# What Does a Bacterial TIR Domain Ask of a Binder?

The target is a TIR domain-containing protein from Bacteria.

Target sequence: MSKQVFISHSNADSEWARLFADALRQHGIRVWLDQSQIKAGESLGEALEAGLRESDVLVALIDPQTSFRPNLYFELGAAIGMGKRVVPIVPRGLDDSKLPLQLRLRRYLIRESPENTAEQLADSLKAA

Starting binder sequence: SVLRLAEEVIDLFAELFRYGDPEVSRAPMKIVDEVKRENGPEDEEGFLRDLKEKLEALIRRLQ

Here is the predicted structure of the unmutated complex.
């Protein structure tokens, strides 16, 4: 069964995240991206939990302009508790002192183009 | 600080999701939804304090 990646992103990152997801899919990686994947009769919280349980990796796209992301804390904690790999993707030059320790202490990827970043992630997943 | 609250909340979720029981896993989702409804969209500190209190209460019930 192919790997699945759950992508956590802010609204400001929606276009970049969509291109990144498309590029991951071209590498044969399944992607849980947004609310369009909510099944009929399923609450947002249930959909997020199910998406995380089905995924092997949580990718946290860090946007330096968005500080309040209420779903991120749930998604990150749930992924950690479930034993999933967490991969932060951060913009070059980010001052990471404002990131929670659970992201800051991990080896993260530097955000480049959606395509180049997807290739780096895909390579990292093969090496695991 | 707001950052420390976020870190505490993340750890509380992680503790709750280490259980394999679906009943334990579903309660945190309901709490998130409730706290989002009860707090203003820009009040991150209020959101995190309320969420922390409710998650701590849930954990105490499981002990």
């Amino acid at each position: 069964m192919s790997k699945q990646v759950f992508i956590s992103h802010s609204n400001a990152d929606s276009e970049w995240a969509r291109l990144f997801a498309d590029a991951l899919r071209q590498h044969g990686i399944r992607v849980w991206l947004d609310q369009s994947q909510i099944k009929a009769g399923e609450s947002l919280g249930e959909a997020l939990e199910a998406g995380l349980r089905e995924s092997d990796v949580l990718v946290a796209l860090i946007d330096p302009q968005t500080s309040f992301r209420p779903n991120l804390y749930f998604e990150l904690g749930a992924a950690i508790g479930m034993g999933k790999r967490v991969v932060p993707i951060v913009p070059r030059g980010l001052d990471d002192s404002k990131l929670p320790l659970q992201l800051r202490l991990r080896r993260y990827l530097i955000r480049e183009s959606p395509e180049n970043t997807a290739e780096q992630l895909a390579d990292s997943l093969k090496a695991a | 600080s707001v950052l420390r609250l976020a870190e505490e909340v993340i750890d509380l979720f992680a503790e709750l999701f280490r259980y394999g029981d679906p009943e334990v896993s579903r309660a945190p989702m309901k709490i998130v939804d409730e706290v989002k409804r009860e707090n203003g969209p820009e009040d991150e500190e209020g959101f995190l304090r309320d969420l922390k209190e409710k998650l701590e209460a849930l954990i105490r019930r499981l002990q």

Every structure and binding effect here is computed, a reasonable guess from a prediction model rather than a measured result.

## 1. L3I/I10Y/D43S/E44Y

Might the L3I/I10Y/D43S/E44Y variant be expected to bind the target more poorly than the starting design? Yes, much poorer binding is expected, and the start remains the running best. In the start, helix 1 places I10 against target Y73, L76, P100 and Q102, and L3 against K98, L99 and P100. On helix 3, E44 meets F68 and hydrogen-bonds to Y73. The variant has no confidently predicted placement, so no new contacts can be read. Tyrosine's bulk at position 10 may be a problem, but four mutations share the result.

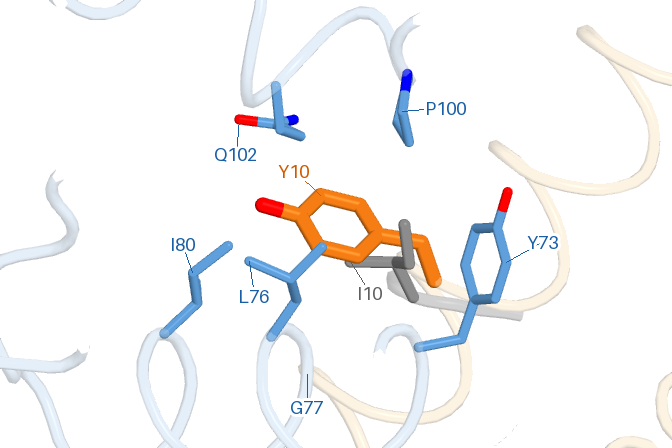
Close-up of I10Y with target residues Y73, L76, G77, I80, P100 and Q102; the old side chain is gray, the new one orange and the target blue. Dashes in these pictures mark polar contacts in a single prediction; a bond that most other predictions lack is treated as absent in the text.

## 2. R18K/G40P

What is the expected binding outcome of R18K/G40P relative to the running best? Likely comparable, so neither mutation is kept. R18, on helix 1, rests against target G81, and K18 only grazes it. G40, in the loop before helix 3, had a marginal contact with F68 that P40 loses. Elsewhere, L3 lets go of L99. Lysine keeps arginine's positive charge, which may be why so little changes.

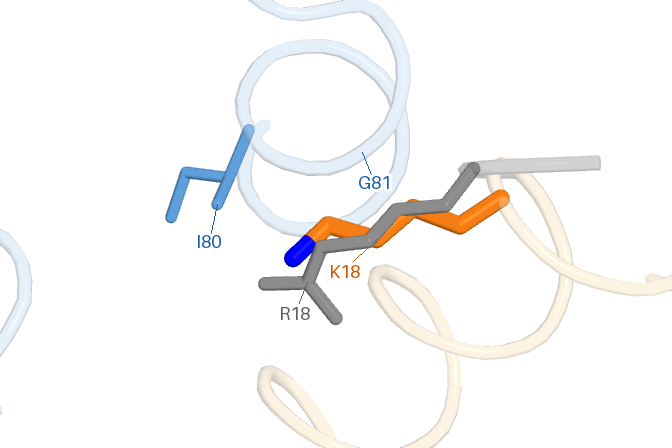
Close-up of R18K with target residues I80 and G81.

## 3. A6R/D11L/R26N/K36E

Should the A6R/D11L/R26N/K36E variant be considered a predicted downgrade from the running best? No, essentially a lateral move, and the running best stands. On helix 1, R6 still packs against target Y73 and adds a hydrogen bond to it, while L11 gives up D11's hydrogen bond to Q102. On helix 2, N26 now packs against E46, and E36 keeps K36's contact with P70 but loses its hydrogen bond to N71. Perhaps the gains offset the losses.

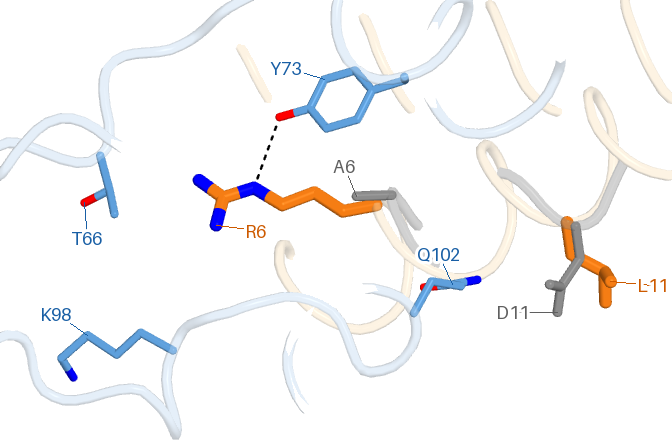
Close-up of A6R and D11L with target residues T66, Y73, K98 and Q102.

## 4. V9L/D11P/R26Y/E42M

Might the V9L/D11P/R26Y/E42M variant be expected to bind more poorly? Yes, poorer binding is expected, and nothing is carried forward. Y26 gains packing on target E46 and E49, and the unchanged L48 reaches F68. Against that, P11 loses the hydrogen bond to Q102, E7 loses its packing there, and E44 loses its hydrogen bond to Y73. L9 and M42 give up marginal contacts. Proline generally suits the inside of a helix poorly, so D11P is a plausible suspect, though not an isolated one.

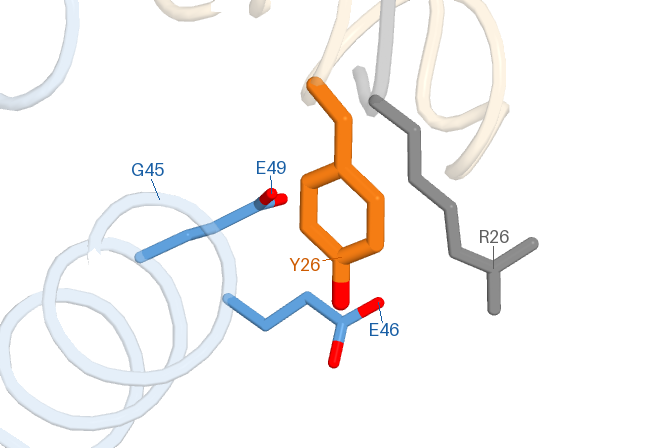
Close-up of R26Y with target residues G45, E46 and E49.

## 5. A6R/E44R

What is the expected binding outcome of A6R/E44R relative to the running best? Likely impaired, so the running best is unchanged. R6 looks well occupied: it packs on target S67 and Y73 and hydrogen-bonds to the backbone of K98. R44 still packs on F68 but loses E44's hydrogen bond to Y73, and L3 loses L99. A6R was also present in trial 3, where binding was predicted to hold, so suspicion leans towards the charge reversal at position 44.

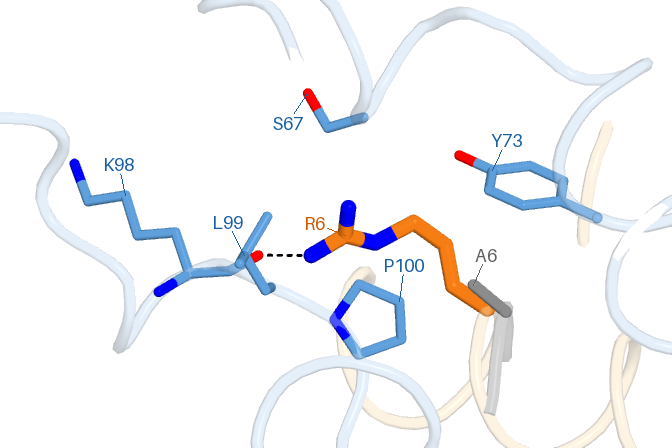
Close-up of A6R with target residues S67, Y73, K98, L99 and P100.

## 6. A14R/E42F

Should the A14R/E42F variant be considered a predicted downgrade? Yes, and a large one; the running best stays. A14 is a small residue on helix 1, packed against target G77 and I80, while E42 sits in a loop and only grazes F68. With both changed, the model finds no placement it trusts. Arginine's size and charge probably fit poorly where alanine sat, though E42F is not ruled out.

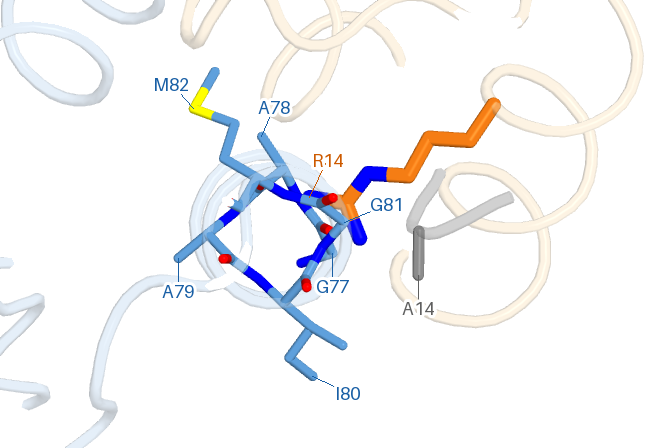
Close-up of A14R, laid onto the earlier design's pose, with target residues G77, A78, A79, I80, G81 and M82.

## 7. F17D/D43M

Might the F17D/D43M variant be expected to bind more poorly? Yes, much more poorly, and neither mutation is kept. F17, on helix 1, packs on target E49, F74, A78, G81 and M82, whereas D43 has only a marginal contact with F68. No confident placement survives the change. Aspartate puts a negative charge where a large aromatic ring met a mostly nonpolar surface, with the acidic E49 beside it, and that is the likelier cause.

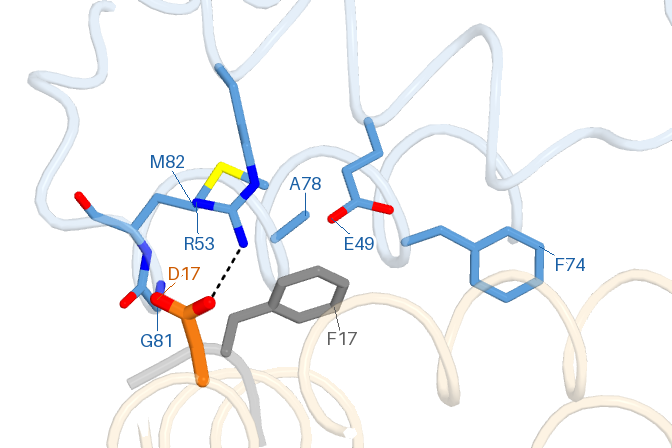
Close-up of F17D with target residues E49, R53, F74, A78, G81 and M82.

## 8. L3M/M29F/E44Q/F47P

What is the expected binding outcome of L3M/M29F/E44Q/F47P relative to the running best? Likely impaired, so the starting design still leads. M3 and F29 keep the contacts of the residues they replace. The losses are on helix 3: Q44 packs on target F68 without the hydrogen bond to Y73, and P47 keeps F68 but loses P70 and Y73. Losing F47's large aromatic side chain may matter most, but the four mutations are not separated.

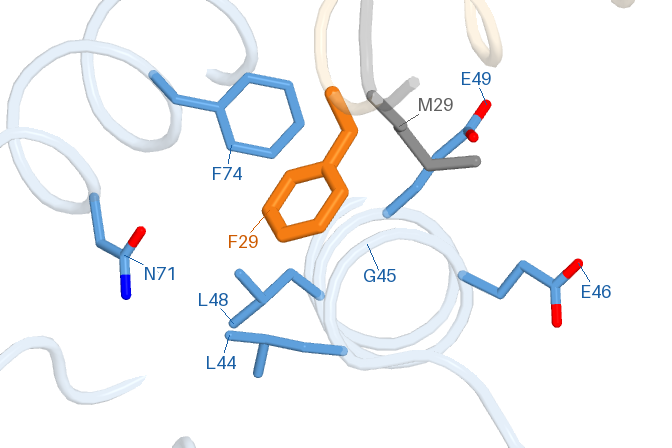
Close-up of M29F with target residues L44, G45, E46, L48, E49, N71 and F74.

## 9. A6L/A14T

Should the A6L/A14T variant be considered a predicted downgrade? No, essentially a lateral move, and the running best is retained. L6 keeps target Y73 and adds P100. T14 still packs on G77 and I80, and its side chain hydrogen-bonds to the backbone of G77. Meanwhile L3 loses L99 and E44 loses its hydrogen bond to Y73. Threonine is uncharged and only modestly larger than alanine, which may explain why position 14 accepts it.

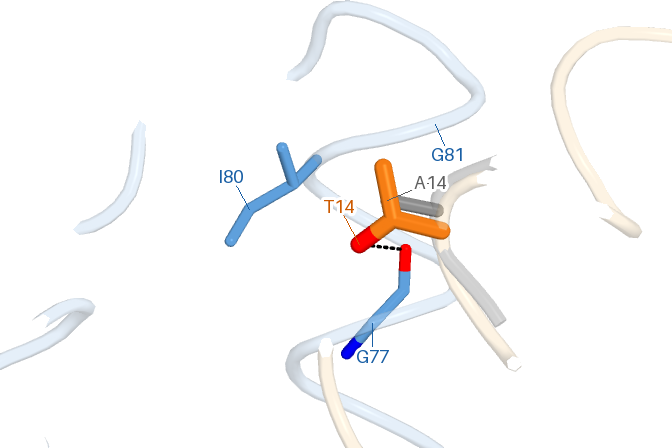
Close-up of A14T with target residues G77, I80 and G81.

## 10. R18F/V32N

Might the R18F/V32N variant be expected to bind more poorly? No; it should bind better, and both mutations are carried forward in a new running best. F18 touches target G81 less than R18 did. On helix 2, V32 only grazed F74, while N32 hydrogen-bonds to N71. That new polar contact may contribute, but the pair was tried together, so neither mutation can claim the gain.

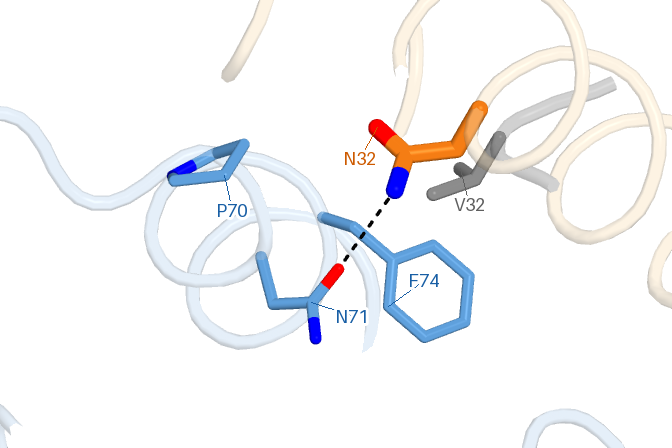
Close-up of V32N with target residues P70, N71 and F74.

## 11. F17K/N32E

What is the expected binding outcome of F17K/N32E relative to the running best? Likely much impaired, so F17 and N32 stay. K17 has no steady contact with the target, abandoning all five residues that F17 touched. E32 swaps the hydrogen bond to target N71 for packing on P70, and the binder's P28 picks up F74. As with aspartate in trial 7, a charged side chain probably suits this mostly nonpolar surface badly.

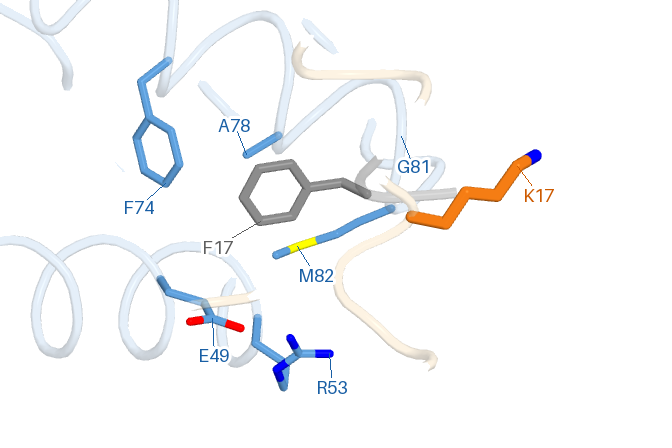
Close-up of F17K with target residues E49, R53, F74, A78, G81 and M82.

## 12. F17Y/P41L

Should the F17Y/P41L variant be considered a predicted downgrade? No, essentially a lateral move, and the running best does not change. Y17 retains every contact of F17 and adds a hydrogen bond to target E49, while S25 loses its own bond to E49. In the loop, L41 packs on P70 where P41 only grazed F68. Tyrosine keeps the aromatic ring, which likely helps it stand in for phenylalanine.

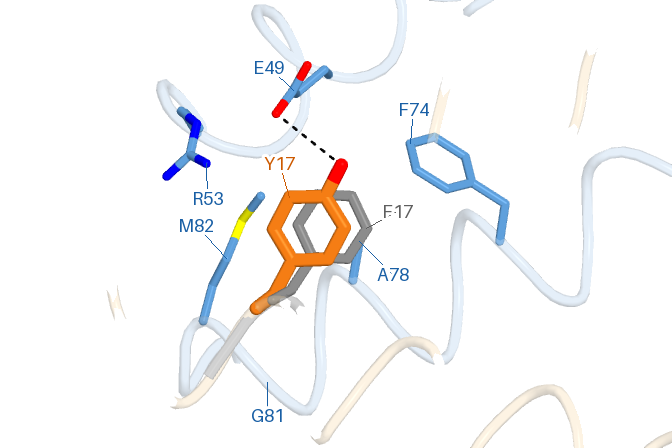
Close-up of F17Y with target residues E49, R53, F74, A78, G81 and M82.

## 13. N32I/G40P

Might the N32I/G40P variant be expected to bind more poorly? Yes, poorer binding is expected, and neither mutation is kept. I32 trades the hydrogen bond to target N71 for packing on F74. P40, like G40, has no steady contact. S25, P28 and M29 gain packing on E49, F74 and L44 respectively, so the contacts do not fully explain the drop. G40P looked harmless beside R18K in trial 2, which shifts some suspicion to N32I.

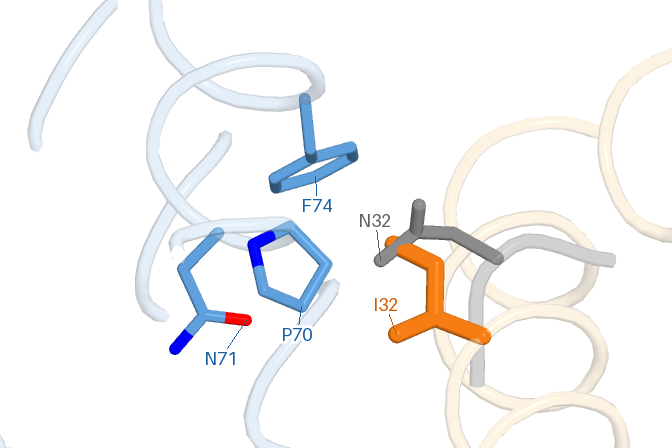
Close-up of N32I with target residues P70, N71 and F74.

## 14. I10L/R26M

What is the expected binding outcome of I10L/R26M relative to the running best? Likely much impaired, so both original residues remain. I10 packs on target Y73, L76, P100 and Q102; R26 only grazes E46 and E49. The variant has no confident placement. Leucine is as nonpolar as isoleucine and the same size, differing only in shape, so the severity of the drop is not readily explained.

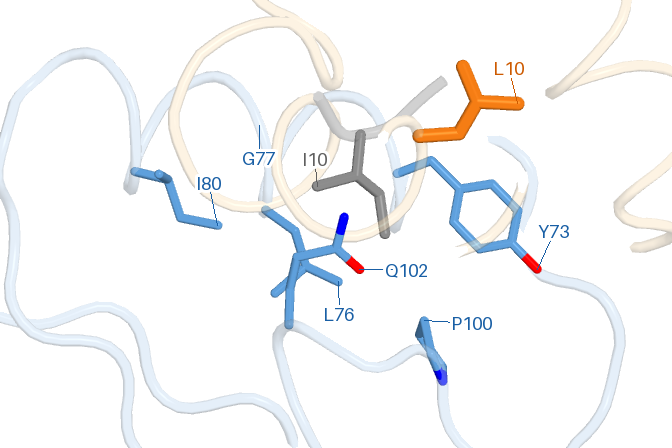
Close-up of I10L, laid onto the earlier design's pose, with target residues Y73, L76, G77, I80, P100 and Q102.

## 15. N32L/E42K

Should the N32L/E42K variant be considered a predicted downgrade? No, essentially a lateral move, so the running best keeps N32 and E42. L32 packs on target F74 in place of the hydrogen bond to N71, and K42 loses a marginal contact with F68. Nonpolar packing may compensate for the lost polar contact here, so that hydrogen bond does not look indispensable.

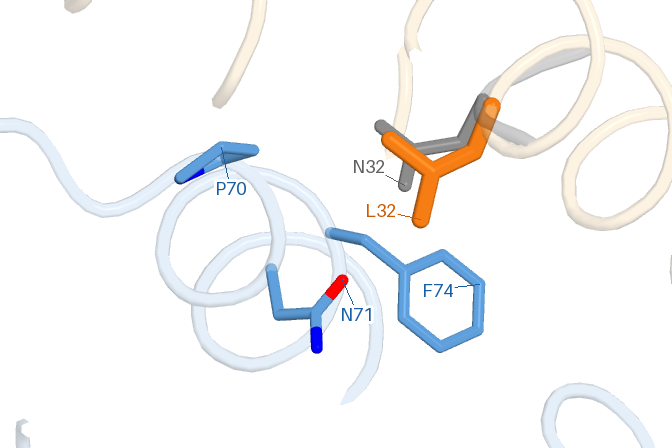
Close-up of N32L with target residues P70, N71 and F74.

## 16. F18R/M29R/D33E/K36I

Might the F18R/M29R/D33E/K36I variant be expected to bind more poorly? No; it should bind better, and all four mutations are carried forward. R18 returns to the starting residue and packs on target G81 again. R29 keeps M29's contacts, adds E46 and forms a salt bridge with E49. E33 hydrogen-bonds to S43 and to the backbone of G45, where D33 had no steady contact. I36 keeps P70 but loses K36's hydrogen bond to N71, and N32 now also packs on F74. Pairing a positive charge with acidic E49 is a plausible benefit, though the credit is shared.

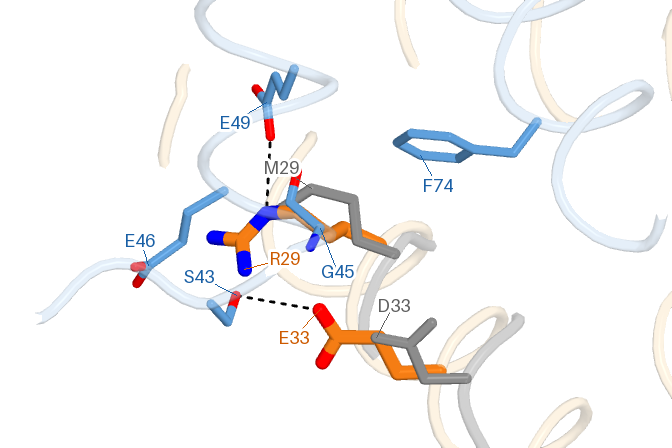
Close-up of M29R and D33E with target residues S43, G45, E46, E49 and F74.

## 17. E7I/F17T

What is the expected binding outcome of E7I/F17T relative to the running best? Likely comparable, so E7 and F17 remain. I7 keeps target P100 and L101 and its backbone hydrogen bond to Q102, but loses the side-chain bond to L101's backbone. T17 holds A78, G81 and M82 without E49 or F74. S25 also loses its hydrogen bonds to E49 and R53. The contacts do not explain why so little is lost, but threonine, unlike aspartate or lysine, is uncharged.

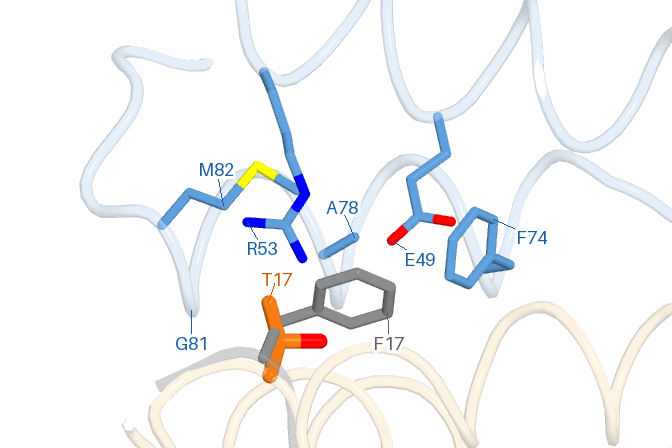
Close-up of F17T with target residues E49, R53, F74, A78, G81 and M82.

## 18. F13L/R29H

Should the F13L/R29H variant be considered a predicted downgrade? Yes, so neither mutation is kept. On helix 1, L13 holds target F74 and G77 but loses Y73. H29 keeps G45 and F74 but loses E46, E49 and the salt bridge, although R26 forms a new one with E46. Histidine is smaller than arginine and less reliably charged, which may weaken its hold on the acidic residues; F13L could share the blame.

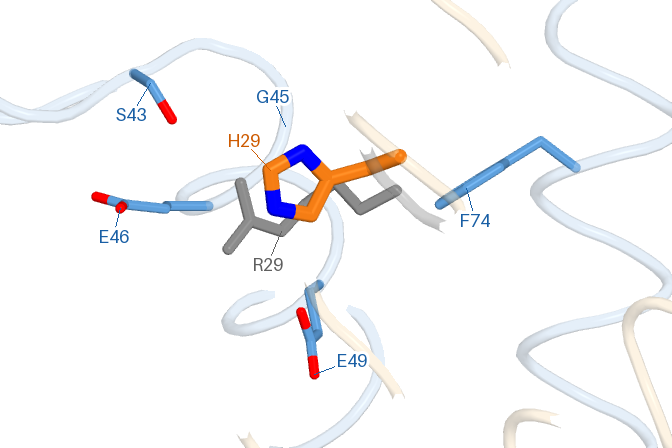
Close-up of R29H with target residues S43, G45, E46, E49 and F74.

## 19. D11A/S25N/R29L/F47Y

Might the D11A/S25N/R29L/F47Y variant be expected to bind more poorly? Yes, poorer binding is expected, and the running best from trial 16 stands. L29 keeps R29's packing but not its salt bridge with target E49. N25 loses S25's hydrogen bonds to E49 and R53, and A11 loses D11's to Q102. Y47 gains Y73 and a hydrogen bond to P70's backbone, evidently not enough. Removing the positive charge at position 29 may contribute, but the mutations are not separated.

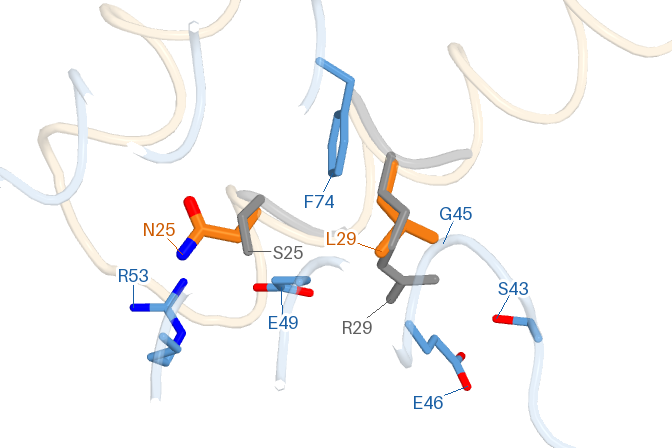
Close-up of R29L and S25N with target residues S43, G45, E46, E49, R53 and F74.

## What this target wants from a binder

The overall best is the trial 16 design, predicted to bind far better than the start. It differs by M29R, V32N, D33E and K36I.

Final binder sequence: SVLRLAEEVIDLFAELFRYGDPEVSRAPRKINEEVIRENGPEDEEGFLRDLKEKLEALIRRLQ

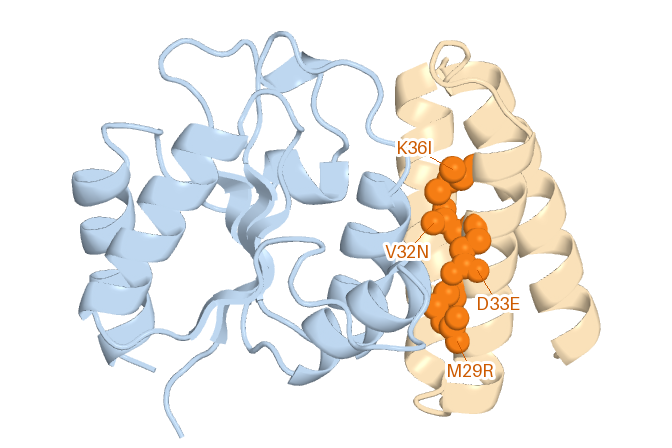
The whole final complex, target pale blue and binder pale orange, with side chains that differ from the start as orange spheres.

The predictions favor a mostly nonpolar helix 1 against the target's Y73, F74, G77 and M82. Position 17 suits an aromatic; threonine is tolerated, but both charged replacements coincide with severe losses. Position 14 favors a small, uncharged residue. Keep I10, since both replacements accompany collapse, though never alone.

On helix 2, arginine at 29 suits the acidic E46 and E49, and glutamate at 33 can reach S43 and G45. Asparagine at 32 is a sound choice, but leucine looks comparable. Position 36 needs no charge to meet P70.

On helix 3, keep E44 and F47: every variant changing either is predicted to be worse, always in company. Positions 6 and 18 look more forgiving. Above all, avoid placing charge against the nonpolar surface, and do not judge a variant by its number of contacts alone.